# Editing a minibinder against a DUF4258 domain-containing protein

The target is a DUF4258 domain-containing protein from the Microgenomates group.

Target sequence: MKIIYTKHAEEKLGTKEAKKFRITKSKIEIITKKPITQENLATGLVRAFGLVDEFRSLCIVYKKENGKIKIITFFPAEKGRYENKILS

Starting binder sequence: MSKLFKSAVKALKKLYKKYEKNGDEEIKELYKKFEKLVKKIDKEKKISEDLEDELYYIMYDLFNLFFSFNGGGSSSLEKDFSSLEDLFEKILEQ

Predicted structure:
Amino acid sequence: MKIIYTKHAEEKLGTKEAKKFRITKSKIEIITKKPITQENLATGLVRAFGLVDEFRSLCIVYKKENGKIKIITFFPAEKGRYENKILS
Amino acid sequence: MSKLFKSAVKALKKLYKKYEKNGDEEIKELYKKFEKLVKKIDKEKKISEDLEDELYYIMYDLFNLFFSFNGGGSSSLEKDFSSLEDLFEKILEQ
């Protein structure tokens, strides 16, 4: 399934925060395809959680449409911050 | 602008006022983007795919910031946000 990015997601990848956490499209795509956990949000979007490395985590919000995945936004953080935030 | 959309805008404004403690600049900038988005939707009288995507990123970025600044979230924040999600889902199904 093809993964595309919104303008917001592209801009966020260029921020100092994203570079600090070494967030790349490759890592976003790996987590989106093989998340540790994911859940369907009330809006019909999907929230996926995965690790960037031993110390850092990533939460990704995306939607599925027309056979594509569109990355809406993401939230990098230190390990432990998001593990308990995935809604069951 | 539909009645349902006006209700969702009011709900997000209430959520912002309840949780935007200490006037954080990043939260303020996201809320300003929301206000501009509402004006744009009202002018165009429909929600295009680009405007829908913008609405969603603003909502979820705001939630993440409120979650971070309010001690990792609370049941009231999650309930308030879930109610907002339901409103916008109904709007966008149309």

All the structures and binding effects described here are predicted by computation, and none has been measured.

## Helix 3 and its neighbours on helix 4

Round 1 makes Y56L in the binder's helix 3 and E85R in helix 4, and predicted affinity decreases sharply. Y56 rests against target T43 and L45, whereas leucine reaches only L45. R85 leaves target A42 and T43, and binder Y60 loses its hydrogen bond to T43. Either edit could be loosening the hold on this loop. The starting design remains the current lead.

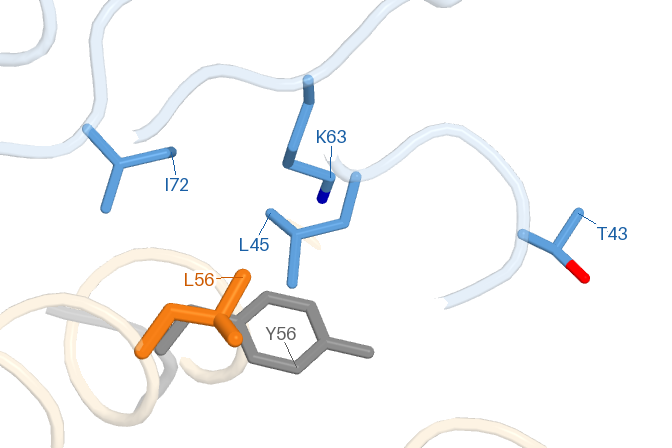
Y56L beside target T43, L45, K63 and I72, with the old side chain gray, the new one orange and target residues blue. Each close-up shows one of several predicted models, with close polar atoms joined by dashes; the text follows the consensus of the predictions, so the two can differ.

Round 2 combines E49T, D53E and D61E, all in helix 3, and the variant is predicted to bind more weakly. T49 gives up a salt bridge to target K70. E53 keeps its own bridge to K70, but loses target K63 and I72 and approaches the negatively charged E65. E61 retains target K12 and T73 but not H8 or F75. The shorter aspartates seem to fit better, though neither is tested alone.

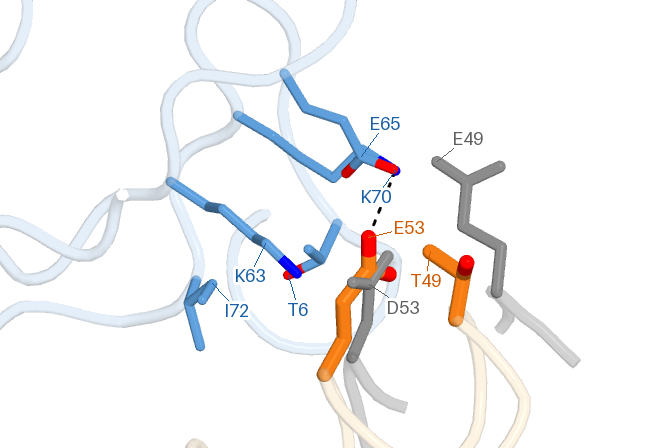
D53E and E49T near target T6, K63, E65, K70 and I72.

With D53Y, Y57A and F67I, again in helix 3, round 3 is expected to give a weaker binder. Y53 lies against target K63 and K70 and hydrogen-bonds to E65, but cannot replace the aspartate's salt bridges. Those of binder E49 and E52 disappear too, which may explain the decline. A57 still meets target H8 and adds I72, while I67 trades target K85 for R81. From helix 2, binder K33 newly engages target H8 and E11.

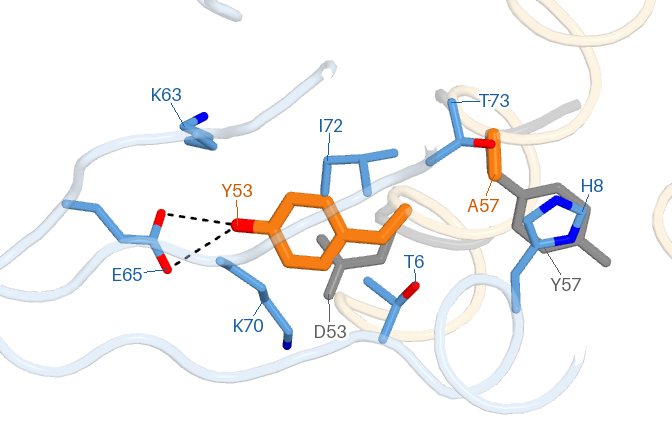
D53Y and Y57A among target T6, H8, K63, E65, K70, I72 and T73.

Round 4 tries E49R and F63D in helix 3 with E89M in helix 4, a set predicted to be strongly deleterious. The variant cannot be placed reliably, so only the old contacts offer clues. Arginine would put a positive charge where E49 pairs with target K70. Binder F63 only grazes target R47, and E89 leans on target T43.

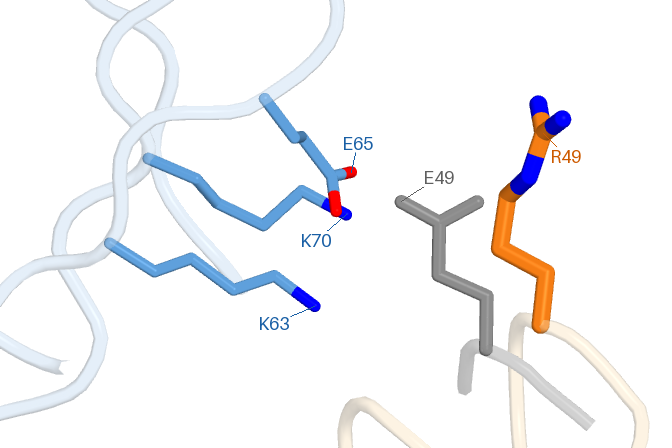
E49R superposed on the earlier design's pose, with target K63, E65 and K70.

In round 5, Y57L and F67D in helix 3 bring a large decrease in predicted affinity. The binding mode becomes uncertain. The original rings rest on target H8 and K85, respectively. A branched leucine might crowd H8, or aspartate might suit a position held by a hydrophobic residue poorly.

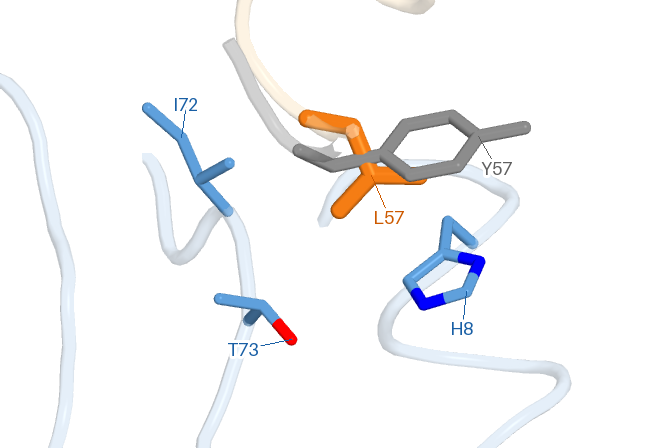
Y57L next to target H8, I72 and T73.

Round 6 pairs D53V in helix 3 with E85K in helix 4, and the design is predicted to bind far more weakly. No dependable pose emerges. Valine cannot make D53's salt bridges to target K63 and K70, and lysine reverses the charge beside target A42 and T43, as arginine does in round 1.

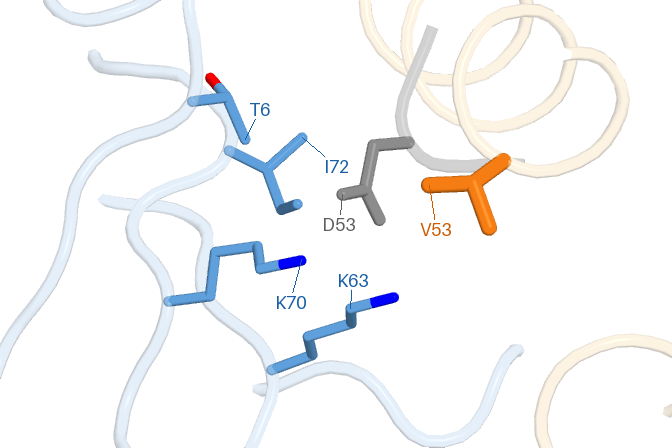
D53V laid onto the earlier design's pose, with target T6, K63, K70 and I72.

## The ends and middle of helix 3

Round 7 makes E52Q and F67M, which together are predicted to be neutral. Q52 loses the salt bridge to target K63, and M67 leaves target K85 to brush R81. Both original contacts appear dispensable. The starting design is still the current lead.

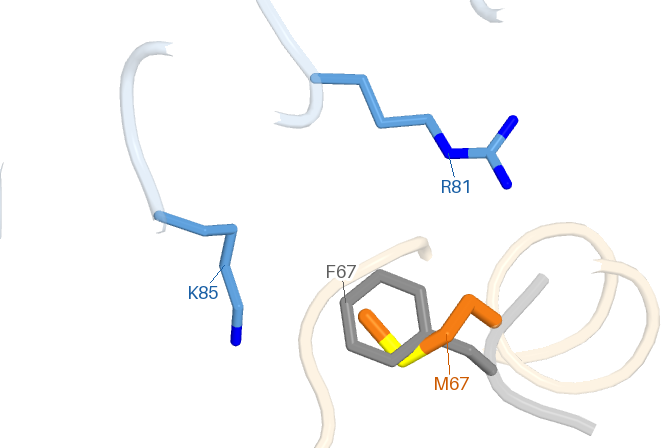
F67M near target R81 and K85.

E49R returns in round 8 alongside N64W, and the result is expected to be a much weaker binder. Its placement is again unresolved. Binder N64 sits against target F75 and hydrogen-bonds to Y82, where tryptophan may be too bulky. Since E49R also appears in round 4, the charge reversal is an equally plausible cause.

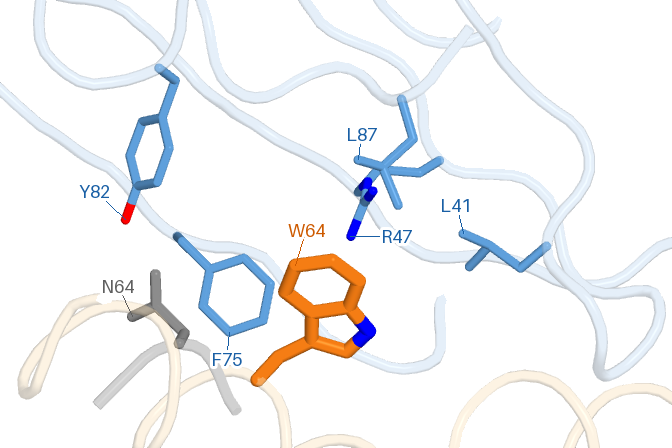
N64W superposed on the earlier design's pose, with target L41, R47, F75, Y82 and L87.

Round 9 brings together E52Q, Y60I and D61M, and predicted affinity decreases steeply. The model gives no trustworthy arrangement. E52Q is tolerated in round 7, so suspicion falls on the other edits. Y60 covers target L41, L45 and V61 and hydrogen-bonds to T43, while D61 makes polar contacts with target H8, K12 and T73. Neither replacement can reproduce those polar interactions.

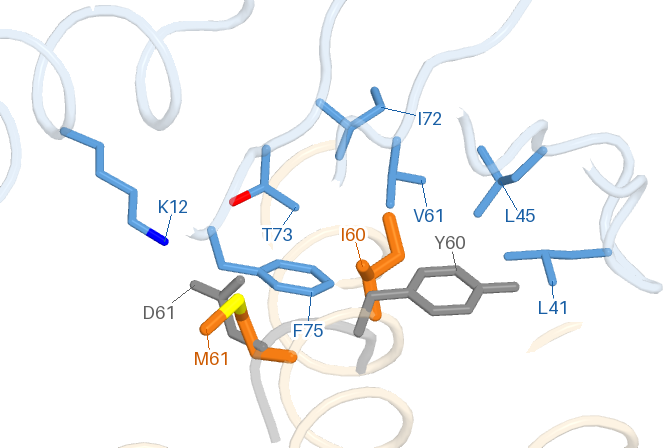
Y60I and D61M facing target K12, L41, L45, V61, I72, T73 and F75.

## Around target H8 and the T43 loop

Round 10 makes Y57G and F67L in helix 3 and D80Y in helix 4. The variant is predicted to bind more tightly and becomes the current lead. G57 only skims target H8, I72 and T73, L67 moves from target K85 toward R81, and position 80 stays clear of the target. Binder K33 gains a hydrogen bond to target H8 and a salt bridge to E11, while binder E49 switches from target K70 to K63 as E52 lets go of it.

Removing the ring at position 57 may let helix 2 approach, since the same K33 contacts appear with alanine in round 3. That variant is predicted to be weaker overall, however, and glycine's contribution here is not isolated.

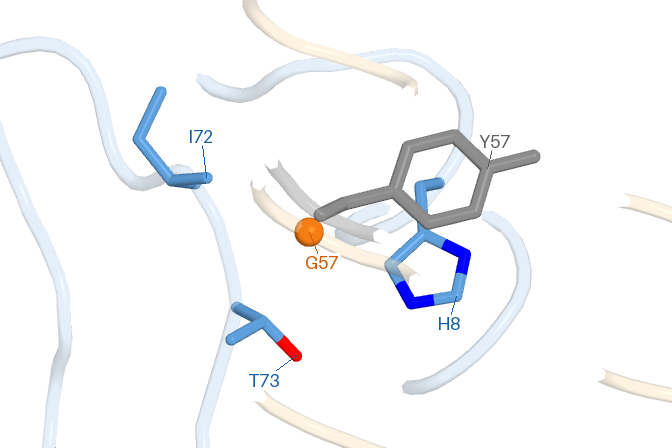
Y57G beside target H8, I72 and T73.

Round 11 adds the loop edits D24N and S48T, plus E54S in helix 3, and predicted affinity is essentially unchanged. Neither loop position holds a contact. E54 lies against target K7 and H8 and hydrogen-bonds to their backbone, whereas serine hardly reaches H8. Losing this grip appears affordable, but the edits are not kept.

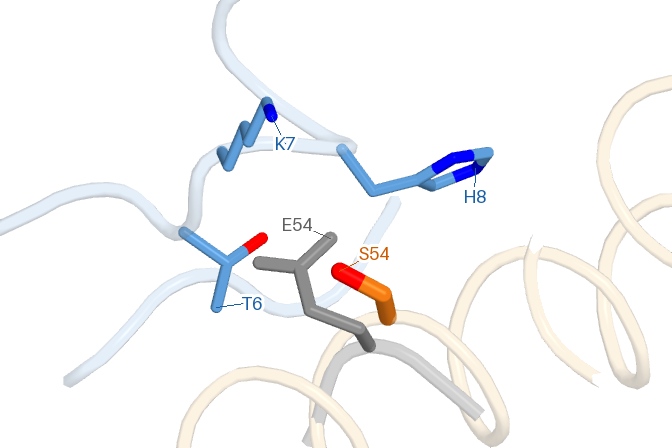
E54S near target T6, K7 and H8.

In round 12, K33R in helix 2 with E89I and L92M in helix 4 is predicted to be neutral, so the current lead stands. R33 preserves the salt bridge to target E11 without the hydrogen bond to H8. I89 meets target A42 and T43 as glutamate does, suggesting that no charge is needed there. M92 loses a marginal contact with T43.

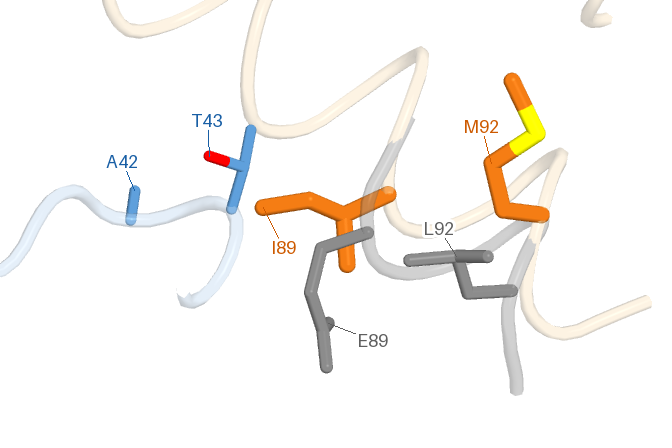
E89I and L92M beside target A42 and T43.

Round 13 tries K33L, D61Y and E89D, in helices 2, 3 and 4, and the combination is predicted to be severely deleterious. The binder has no well-defined pose. The first two edits remove the charges that pair with target E11 and K12, probably dismantling the polar network around H8. The shorter D89 might also fall short of target A42 and T43.

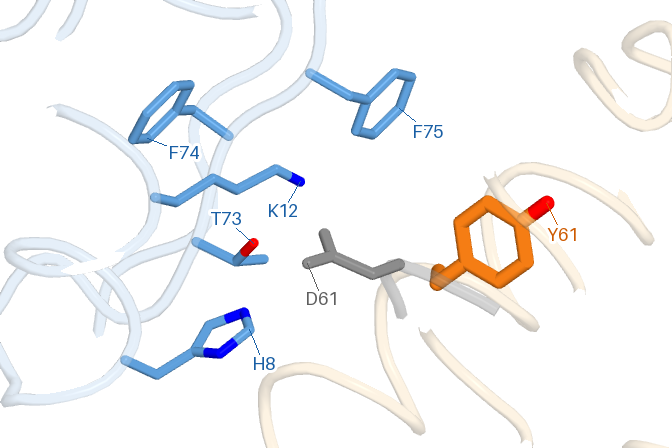
D61Y among target H8, K12, T73, F74 and F75.

## Helix 4 and the far end of helix 3

With F69A in helix 3 and E89Q in helix 4, round 14 increases predicted affinity, and both edits enter the current lead. Position 69 makes no lasting contact before or after, and Q89 keeps glutamate's contacts with target A42 and T43. Elsewhere, binder D53 regains target T6, while binder D50 loses a salt bridge to target K70. These shifts do not explain the gain.

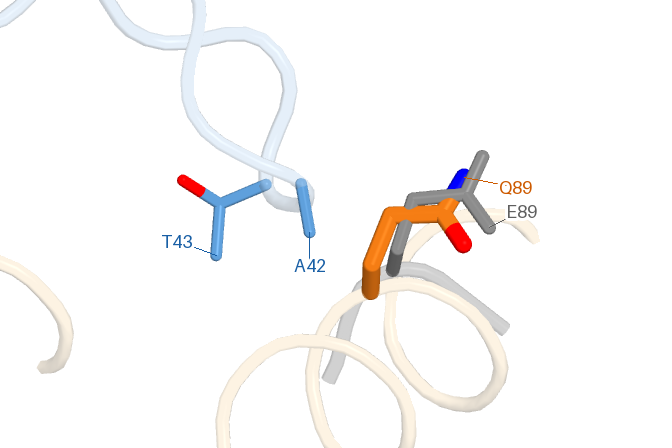
E89Q beside target A42 and T43.

Round 15 makes N64E and L67W in helix 3 and E85N in helix 4, and the variant is expected to be a weaker binder. E64 keeps target F75 and adds a hydrogen bond to Y82 and a salt bridge to R81, against which W67 lies as leucine does. But binder E78 loses its own bridge to R81, and N85 withdraws from target T43. The new bridge may simply displace an existing one while the hold on the loop slackens.

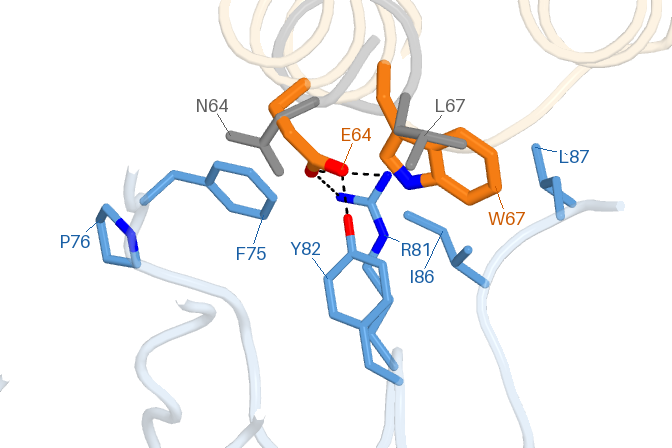
N64E and L67W near target F75, P76, R81, Y82, I86 and L87.

Round 16 introduces A8L and N22D in helix 1 and S82I in helix 4. The design is predicted to bind more tightly and takes over as the current lead. None of the original residues has a persistent target contact, and of the new ones only I82 grazes target A42. Binder E85 gains contact with A42 as Q89 loses it. An effect on the binder's own fold is possible, but the contacts offer little explanation.

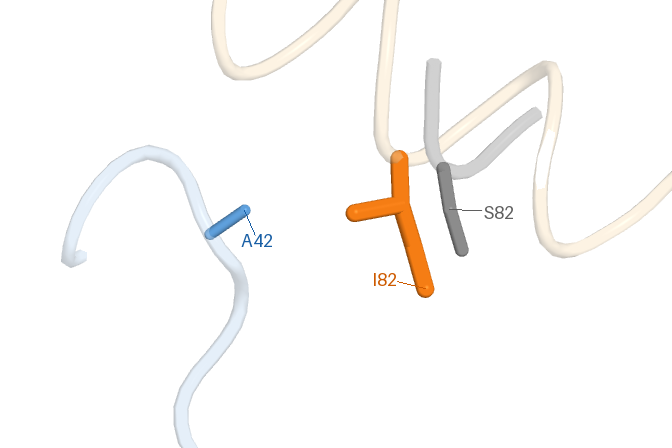
S82I next to target A42.

For round 17, E52Q in helix 3 and I82V in helix 4 leave predicted affinity about the same, and neither is retained. Q52 releases target K63, but binder E49 picks up that salt bridge, which may be why the loss is tolerated. Valine brushes target A42 just as isoleucine does.

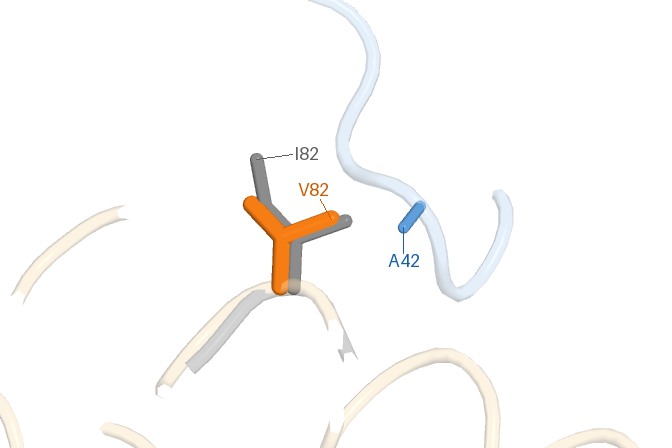
I82V next to target A42.

## Binder position 54 and target K7 and H8

Round 18 combines E54R and I58V in helix 3 with E85S in helix 4, and predicted affinity decreases. R54 loses the backbone hydrogen bonds to target K7 and H8 and puts its positive charge near K7. V58, like isoleucine, only skims H8. S85 gives up a hydrogen bond to the backbone of target A42 and most contact with T43. Since E54S is tolerated, repulsion or the loss at position 85 seems likelier to matter than the missing E54 bonds.

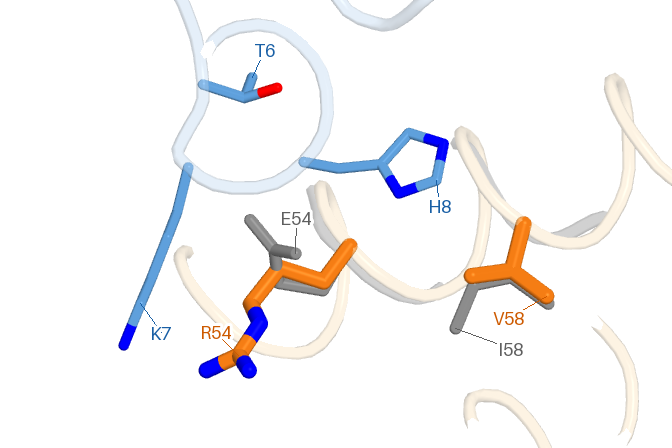
E54R and I58V near target T6, K7 and H8.

Round 19 pairs K33Q in helix 2 with E54N in helix 3, and the variant is predicted to bind much more weakly. Q33 loses both the salt bridge to target E11 and the hydrogen bond to H8. N54 keeps only a hydrogen bond to H8's backbone. Given the neutral rounds with R33 and S54, losing the positive charge at position 33 is the more likely cause, though it is not isolated.

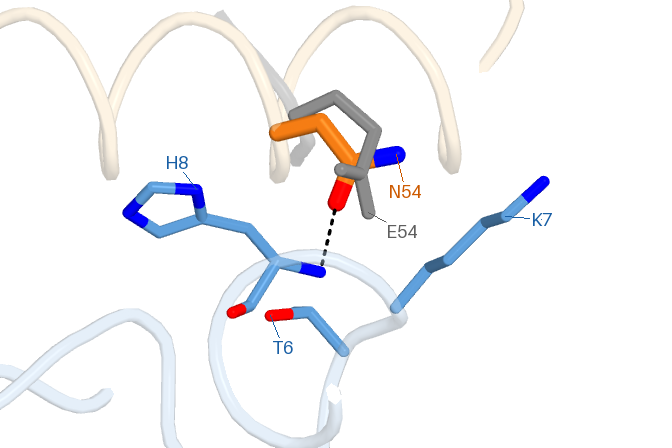
E54N near target T6, K7 and H8.

## What this target wants from a binder

The best design comes from round 16 and carries A8L, N22D, Y57G, F67L, F69A, D80Y, S82I and E89Q. It is expected to be a much stronger binder than the starting design, and its interface is modelled with confidence.

Final binder sequence: MSKLFKSLVKALKKLYKKYEKDGDEEIKELYKKFEKLVKKIDKEKKISEDLEDELYGIMYDLFNLFLSANGGGSSSLEKYFISLEDLFQKILEQ

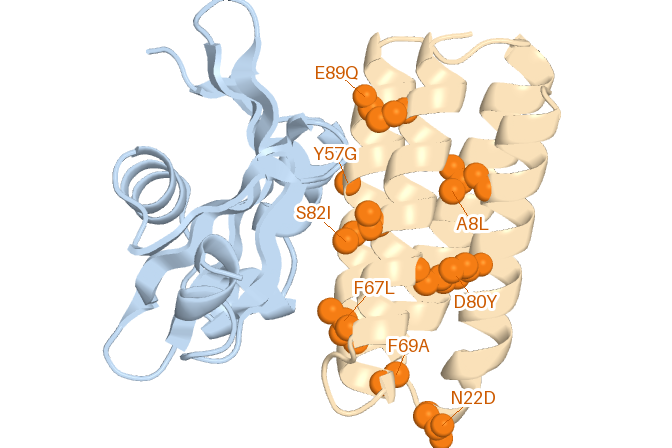
The whole final complex, with the target pale blue, the binder pale orange and side chains that differ from the start as orange spheres.

Because every round changes several residues, preferences at single positions remain inferences. The predictions favor a helix 3 that keeps tyrosines at 56 and 60 over the target's hydrophobic strand surface around L45 and the adjoining T43. They favor short acidic side chains on either side: binder D53 for target K63 and K70, and binder D61 for target H8, K12 and T73. Binder E49 supports the lysine pairing, while E52 appears optional.

Near target H8, the predictions favor glycine at binder position 57 and a positive charge at 33 to meet target E11. At the other end, binder N64 rests on target F75, a medium-sized hydrophobic residue at 67 suits target R81, and binder E78 pairs with target R81 and K85. Beside the target's A42–T43 loop, the preference is for glutamate at binder position 85, while 89 accepts glutamine or isoleucine.

The changes to avoid are those that recur in designs predicted to be weaker: replacing binder E49, D53, D61, N64 or E85, or removing the charge at 33. Swapping out either central tyrosine, or putting arginine at 54 beside target K7, also looks unfavorable, on thinner evidence.